# Nanobody substitutions against a Mesorhizobium NIPSNAP protein

An isoleucine on one of the target's helices meets the nanobody's CDR1, CDR3 and framework at once. CDR2 lies along the same helix, while CDR3 extends to pair with a neighboring strand. The target is a NIPSNAP domain-containing protein from an unclassified Mesorhizobium.

Target sequence: MTGVVVIQIHHLRSGAEADFAGNFETDAVPVLIGASGRLLGAFITEHAENSFPRLPVRLSENVFIAVTGFDSPEAHASYEAAVAASPQWQAADVTWRTETLRLTPTSQSLLR

Starting nanobody: QVQLVESGGGSVQAGGSLRLSCAASGYTSSISVMGWFRQAPGKEREGVAALSVKKGRTYYADSVKGRFTVSLDNAKNTVYLQMNSLKPEDTALYYCAAYEIRFRGRVLPLPTEYWGQGTQVTVSA

Here is the predicted structure of the unmutated complex.
Amino acid sequence: MTGVVVIQIHHLRSGAEADFAGNFETDAVPVLIGASGRLLGAFITEHAENSFPRLPVRLSENVFIAVTGFDSPEAHASYEAAVAASPQWQAADVTWRTETLRLTPTSQSLLR
Amino acid sequence: QVQLVESGGGSVQAGGSLRLSCAASGYTSSISVMGWFRQAPGKEREGVAALSVKKGRTYYADSVKGRFTVSLDNAKNTVYLQMNSLKPEDTALYYCAAYEIRFRGRVLPLPTEYWGQGTQVTVSA
């Protein structure tokens, strides 16, 4: 196993996109970096236009999408634990749904 | 362009302390995260500590929690790593990194990364 790519889709209350993105930048990204993760990109969309075909995103939803990379599934789990322990990020009361897709070499059919 | 210069490395006996500095220069206003990484011979580079420039929030690898402290002097654009209770397994080349992370409209592109040349830390038993 040589790597893990994680796509996380946060469904937001309308109008919360800029604040959520700012909090991701200041609160989640340092945790990601400290856990030896990599930020591959992030996106805010009001039309739910899917930058990654086949993601389960409806066009009318306001979403924040983060794409991150880790050396192993264990590294991803460590990042998730550190984020969950961060009070700043856990106060994301503007999120009503979060979906997480984890792609590994043993799950290569998910990378199409 | 951003340049990073590390200093403060050296040799110390186990239990000792060192303080690393990383001075950033150039177009630093867009730097949002600074961090420390290390690489021991024959091993992959690993994250040690990171700091959010805007909010000063800090994060540490489990292996250094309680022993290392990262801090920032905004006026000097300098990040520090205070390393206490050093162990032989902390021996490595330590790198400072800075990350330019900025949304361009609705897209956050791949971060621009800046790296120093590294400073050696050697901890003898």

All structures and binding outcomes here come from computation, not from measurement. Numbering is sequential along each chain, with no antibody scheme. Every substitution is in the nanobody, and each trial is compared with the baseline, the best design so far.

## Trial 1: V33A/V107N

Val33 in CDR1 rests on the target's Pro30 and Ile33, and Val107 in CDR3 on its Phe43. Replacing both is expected to hurt, so the baseline stays. No reliable bound arrangement emerges. Both substitutions remove nonpolar surface, a plausible cause, but their effects cannot be separated.

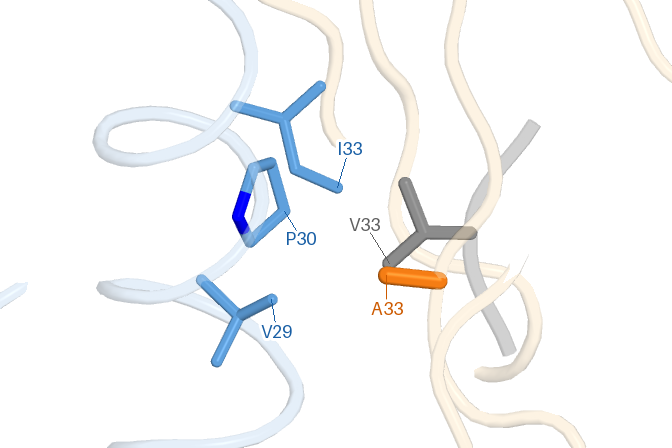
V33A beside target Val29, Pro30 and Ile33, with the old side chain gray, the new one orange and target residues blue. Throughout, dashed lines are the polar contacts of just the one model drawn; some don't hold up in repeat predictions, and the text doesn't count them.

## Trial 2: K55R/I101L

Lys55 in CDR2 hydrogen-bonds to target Asn23 and Thr26, while Ile101 in CDR3 touches target Val29. The pair is expected to make little difference and is not kept. Arg55 lies against Thr26 without those bonds, and Leu101 still meets Val29. Preserving charge and hydrophobicity may be enough here.

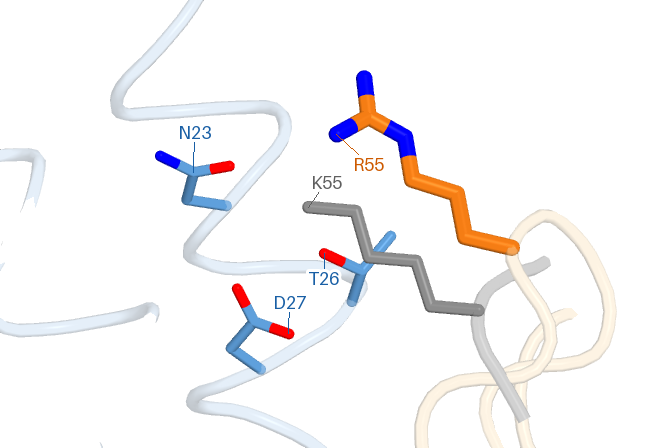
K55R near target Asn23, Thr26 and Asp27.

## Trial 3: S52P

Ser52 in CDR2 hydrogen-bonds to the backbone of target Thr26. Proline is expected neither to help nor to hurt, and serine stays. Pro52 leans on target Pro30, while the nanobody's Arg57 trades its salt bridge to target Asp27 for a backbone bond to Thr26. Gains and losses may cancel.

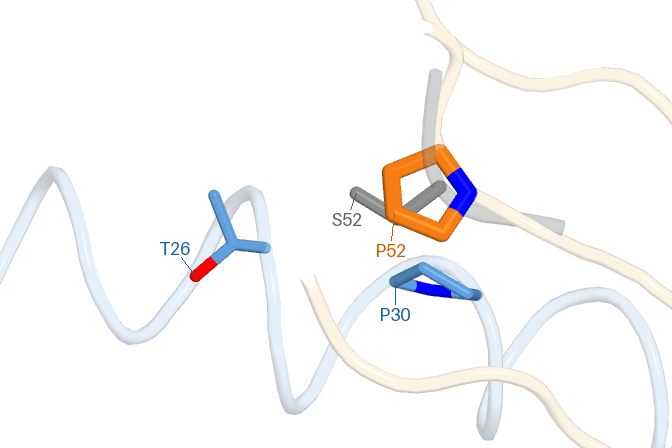
S52P with target Thr26 and Pro30.

## Trial 4: V33G

Glycine removes the side chain that Val33 sets against target Pro30 and Ile33. This is expected to hurt badly and is dropped. The nanobody cannot be placed with confidence, possibly because it loses hydrophobic contact with the helix and CDR1 becomes more flexible.

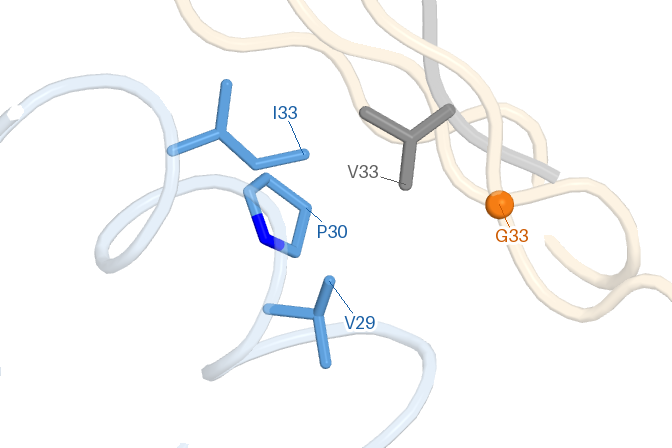
V33G beside target Val29, Pro30 and Ile33.

## Trial 5: S52E

Glutamate replaces the serine bonded to target Thr26's backbone. It is expected to hurt severely, so Ser52 remains. The complex is too uncertain to read, but a longer, acidic side chain may crowd the helix and repel target Asp27.

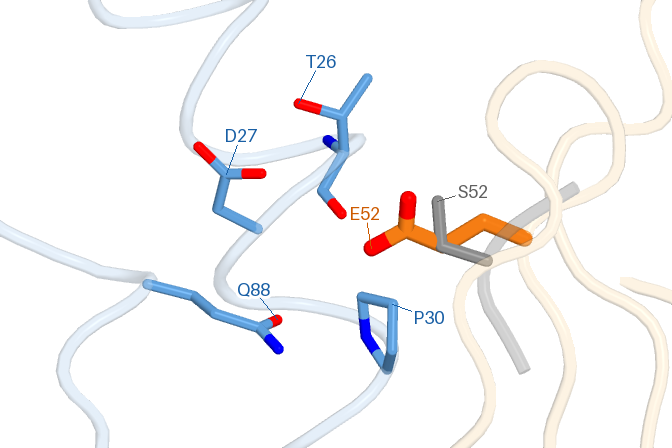
S52E near target Thr26, Asp27, Pro30 and Gln88.

## Trial 6: R106N

Arg106 in CDR3 pairs its backbone with target Ile44 and forms a salt bridge to target Glu46. Asparagine is expected to change little and is not adopted. It keeps the backbone bond and touches both residues, suggesting that the salt bridge is dispensable.

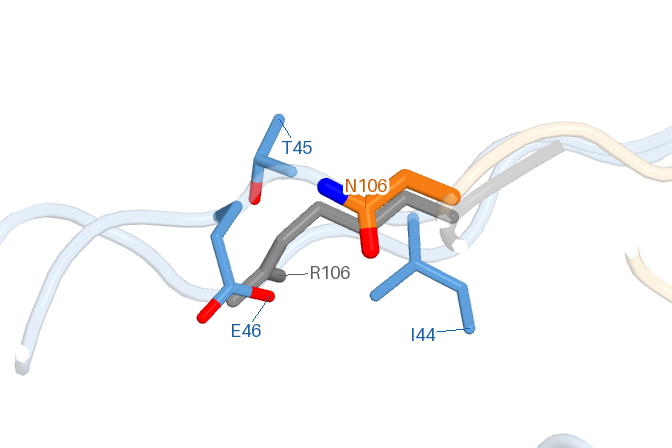
R106N along target Ile44, Thr45 and Glu46.

## Trial 7: S52N/L108S

Ser52 bonds to target Thr26. Leu108 in CDR3 nestles among target Phe24, Leu39 and Ala42, pairing its backbone with the last. Together the substitutions are expected to hurt greatly, and both are discarded. No dependable complex results. Serine probably leaves the hydrophobic patch unfilled, though Asn52 could also be responsible.

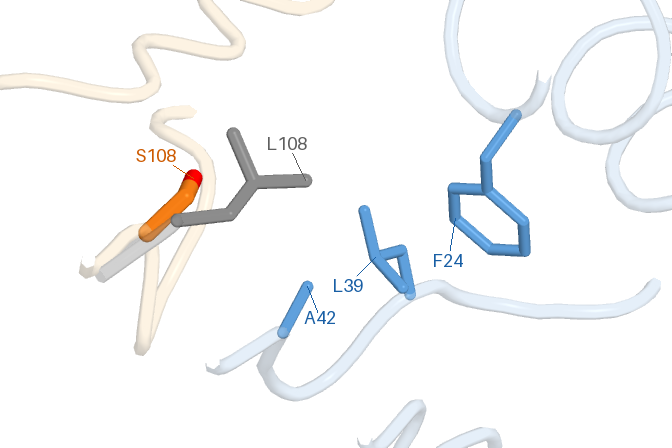
L108S among target Phe24, Leu39 and Ala42.

## Trial 8: F103I

The ring of Phe103 in CDR3 contacts target Ala21, Ile44 and Phe64. Isoleucine is expected to hurt, leaving the baseline unchanged. It reaches the same residues, so its contacts do not explain the result, although the nanobody's Leu108 does lose touch with target Leu39. A flat ring may simply fit better.

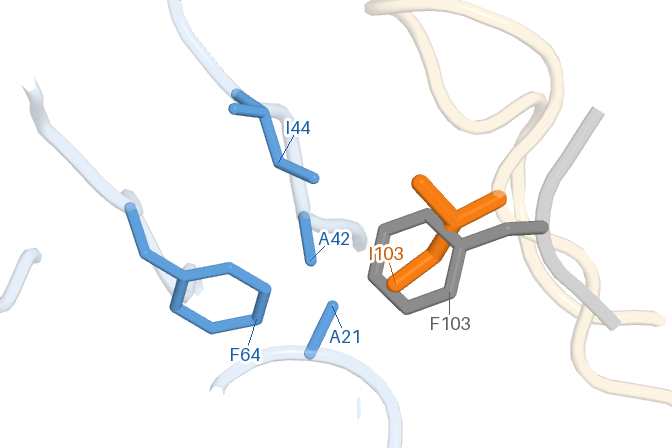
F103I with target Ala21, Ala42, Ile44 and Phe64.

## Trial 9: S52K

Lysine takes the place of Ser52 against target Thr26's backbone. Expected to hurt heavily, it is set aside, and its bound position is unresolved. Since both charges fare poorly here while compact proline is tolerated, limited room is a likelier cause than charge.

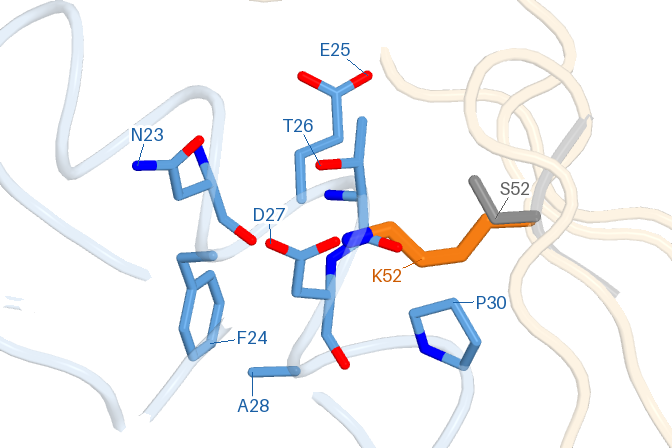
S52K laid onto the baseline's pose, with target residues including Thr26, Asp27 and Pro30.

## Trial 10: S32Y

Ser32 in CDR1 only grazes target Glu25. Tyrosine here is expected to hurt a great deal and is not kept. There is no trustworthy placement to inspect, but the bulky ring may obstruct the helix or distort CDR1. A light contact need not mean spare room.

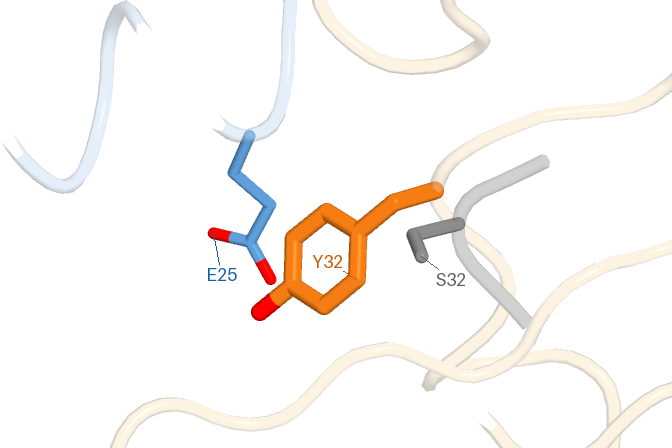
S32Y next to target Glu25.

## Trial 11: P111Y

Pro111 in CDR3 sits against target Leu39. The substitution is expected to hurt, so proline stays. Tyr111 hardly reaches Leu39, and despite new contacts elsewhere, the nanobody's Arg106 loses its backbone bond to target Ile44. Proline's rigidity may hold CDR3 along the strand.

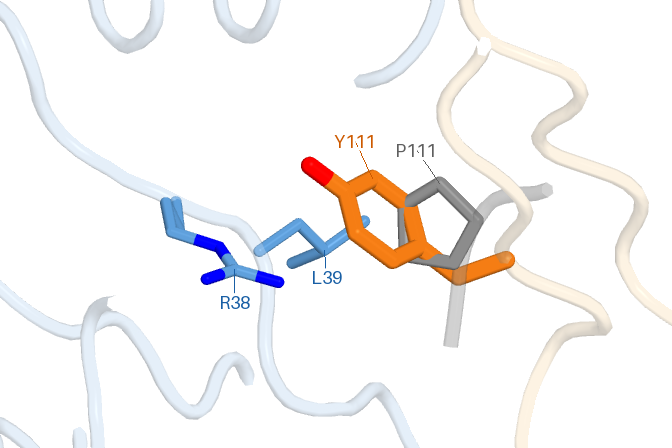
P111Y beside target Arg38 and Leu39.

## Trial 12: Y99L/R106F

Tyr99 in CDR3 presses on target Ile33, while Arg106 engages target Ile44 and Glu46. This combination is expected to hurt and is dropped. Leu99 only brushes the helix, and the nanobody's Val33 also loses Ile33. Phe106 keeps the backbone bond but has no salt bridge. Poorer packing around Ile33 is the likelier cause, though neither substitution is tested alone.

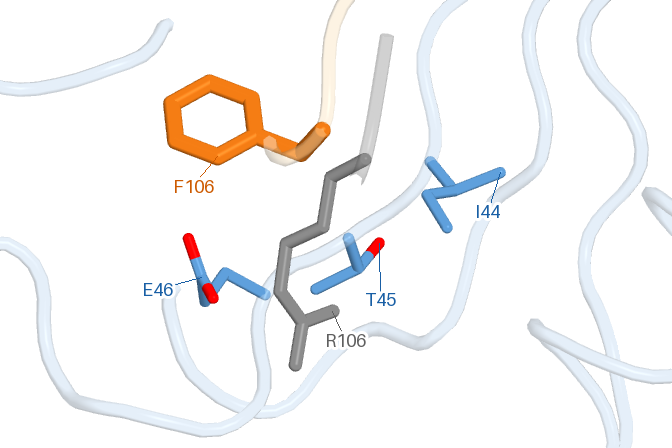
R106F along target Ile44, Thr45 and Glu46.

## Trial 13: A50M

Ala50 in CDR2 touches only target Pro30. Methionine is expected to help, and this design becomes the baseline. Met50 stretches across target Pro30, Ile33 and Gly34. Elsewhere, the nanobody's Ser32 gains a hydrogen bond to target Glu25, and its Gly47 loses one to target Ser36. The flexible, nonpolar side chain probably fills space over Gly34 that alanine cannot reach.

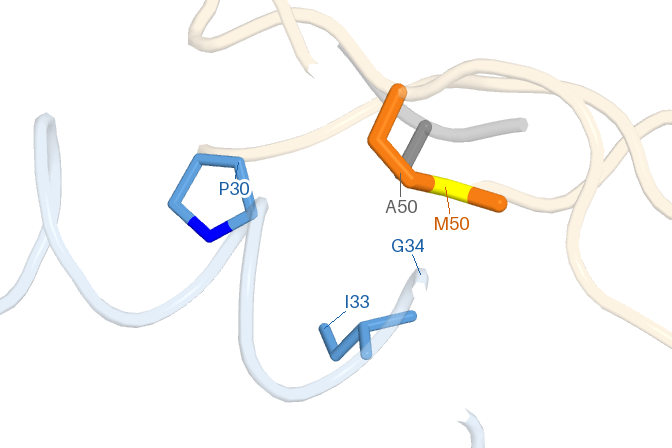
A50M against target Pro30, Ile33 and Gly34.

## Trial 14: R57S

Arg57 in CDR2 forms a salt bridge to target Asp27 and touches target Gln88. Shortening it to serine is expected to help, so R57S joins A50M in the baseline. Ser57 hydrogen-bonds to Asp27 and still meets Gln88. The nanobody's Lys55 takes over the salt bridge, releasing target Asn23. Serine may help by giving that lysine access to the acid.

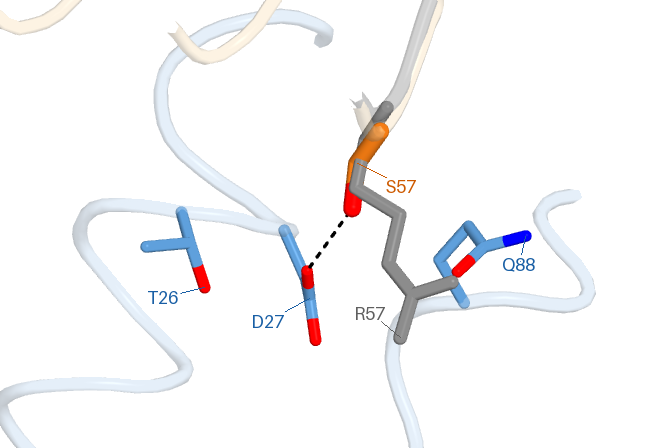
R57S near target Thr26, Asp27 and Gln88.

## Trial 15: F103W/L110T

In this baseline, CDR3 sets Phe103 against target Ala21 and Ile44, and Leu110 against target Leu40. The pair is expected to help, and both are carried forward. Trp103 contacts target Ala21 and Phe64 and hydrogen-bonds to target Glu25. Thr110 bonds to the backbone of target Leu39 and Leu40. Both the indole NH and the hydroxyl appear to find partners beside nonpolar surface, so either or both could supply the gain.

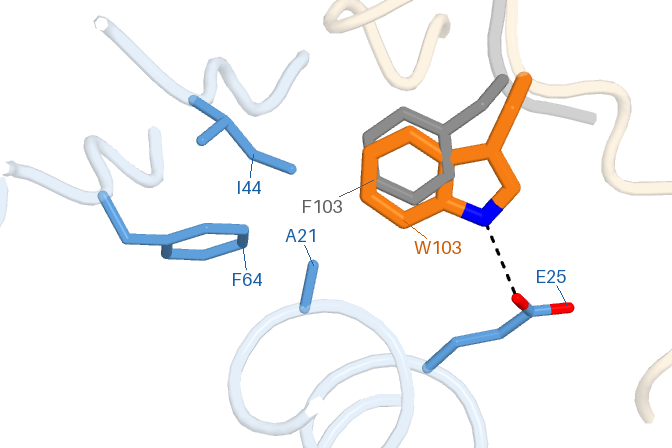
F103W among target Ala21, Glu25, Ile44 and Phe64.

## Trial 16: R106Y

Arg106 still has its backbone bond to target Ile44 and its salt bridge to target Glu46. No real change is expected from tyrosine, and arginine stays. Tyr106 touches both residues and preserves the backbone bond, again suggesting that charge matters little here.

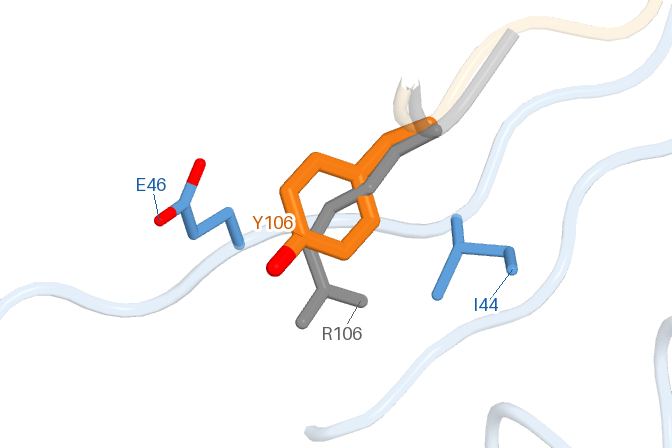
R106Y beside target Ile44 and Glu46.

## Trial 17: I101L

Ile101 now lies against target Glu25. Leucine is expected to be about neutral and is not adopted. It retains Glu25 and adds target Val29, but these similarly sized side chains probably cover the helix about equally well.

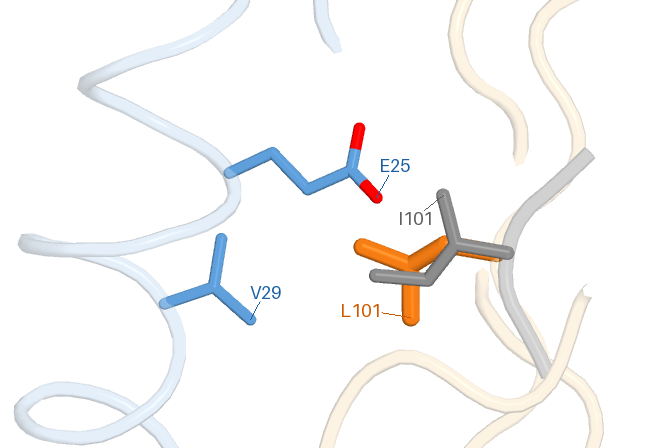
I101L with target Glu25 and Val29.

## Trial 18: M50A/W103L

Met50 spans target Pro30, Ile33 and Gly34, and Trp103 meets target Ala21, Glu25 and Phe64. Shrinking both is expected to hurt, so the baseline holds. Ala50 reaches only Pro30, and Leu103 makes no consistent contact with the target. Both losses plausibly contribute, in unknown proportions.

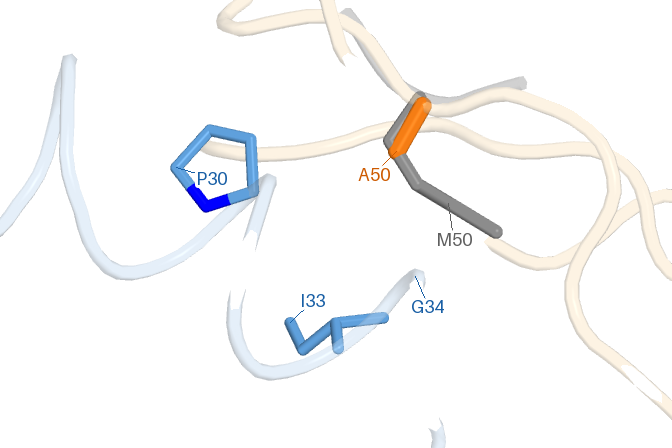
M50A against target Pro30, Ile33 and Gly34.

## A50M/R57S/F103W/L110T

The best design overall comes from trial 15. It has a confidently modelled interface and is predicted to bind far better than the starting nanobody.

Final sequence: QVQLVESGGGSVQAGGSLRLSCAASGYTSSISVMGWFRQAPGKEREGVAMLSVKKGSTYYADSVKGRFTVSLDNAKNTVYLQMNSLKPEDTALYYCAAYEIRWRGRVLPTPTEYWGQGTQVTVSA

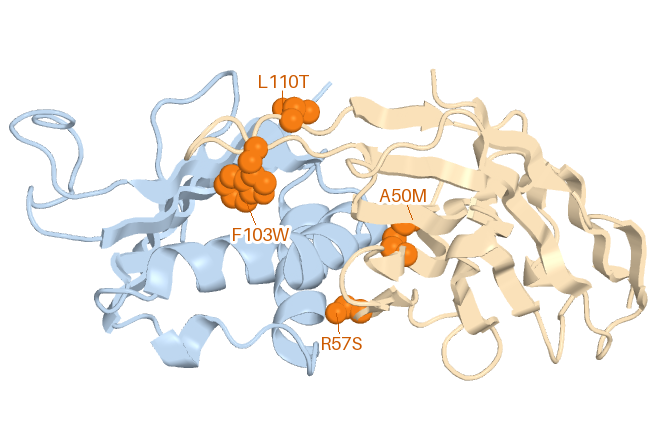
The whole final complex, with the target pale blue, the nanobody pale orange and the A50M/R57S/F103W/L110T side chains as orange spheres.

## What this target wants from a binder

The predictions favor nonpolar cover over the target's Pro30, Ile33 and Gly34, supplied by the nanobody's Val33, Phe37, Tyr99 and a long side chain such as Met50. Near target Asp27, they favor a small hydrogen-bonding residue at nanobody position 57, with Lys55 providing the positive charge.

Along the target's strand, the favored CDR3 pairs its backbone through positions 106 and 108 and keeps hydrophobic Leu108 and rigid Pro111. An aromatic ring is preferred at 103, and Trp103 with Thr110, tested only together, adds hydrogen bonds. Position 106 accepts varied side chains, and 101 accepts either isoleucine or leucine.

The predictions argue against a bulky ring at nanobody position 32, long charged side chains at 52, and tyrosine at 111. They also disfavor trimming Val33 or the ring at 103 and, on the evidence of paired substitutions only, Tyr99 or Leu108.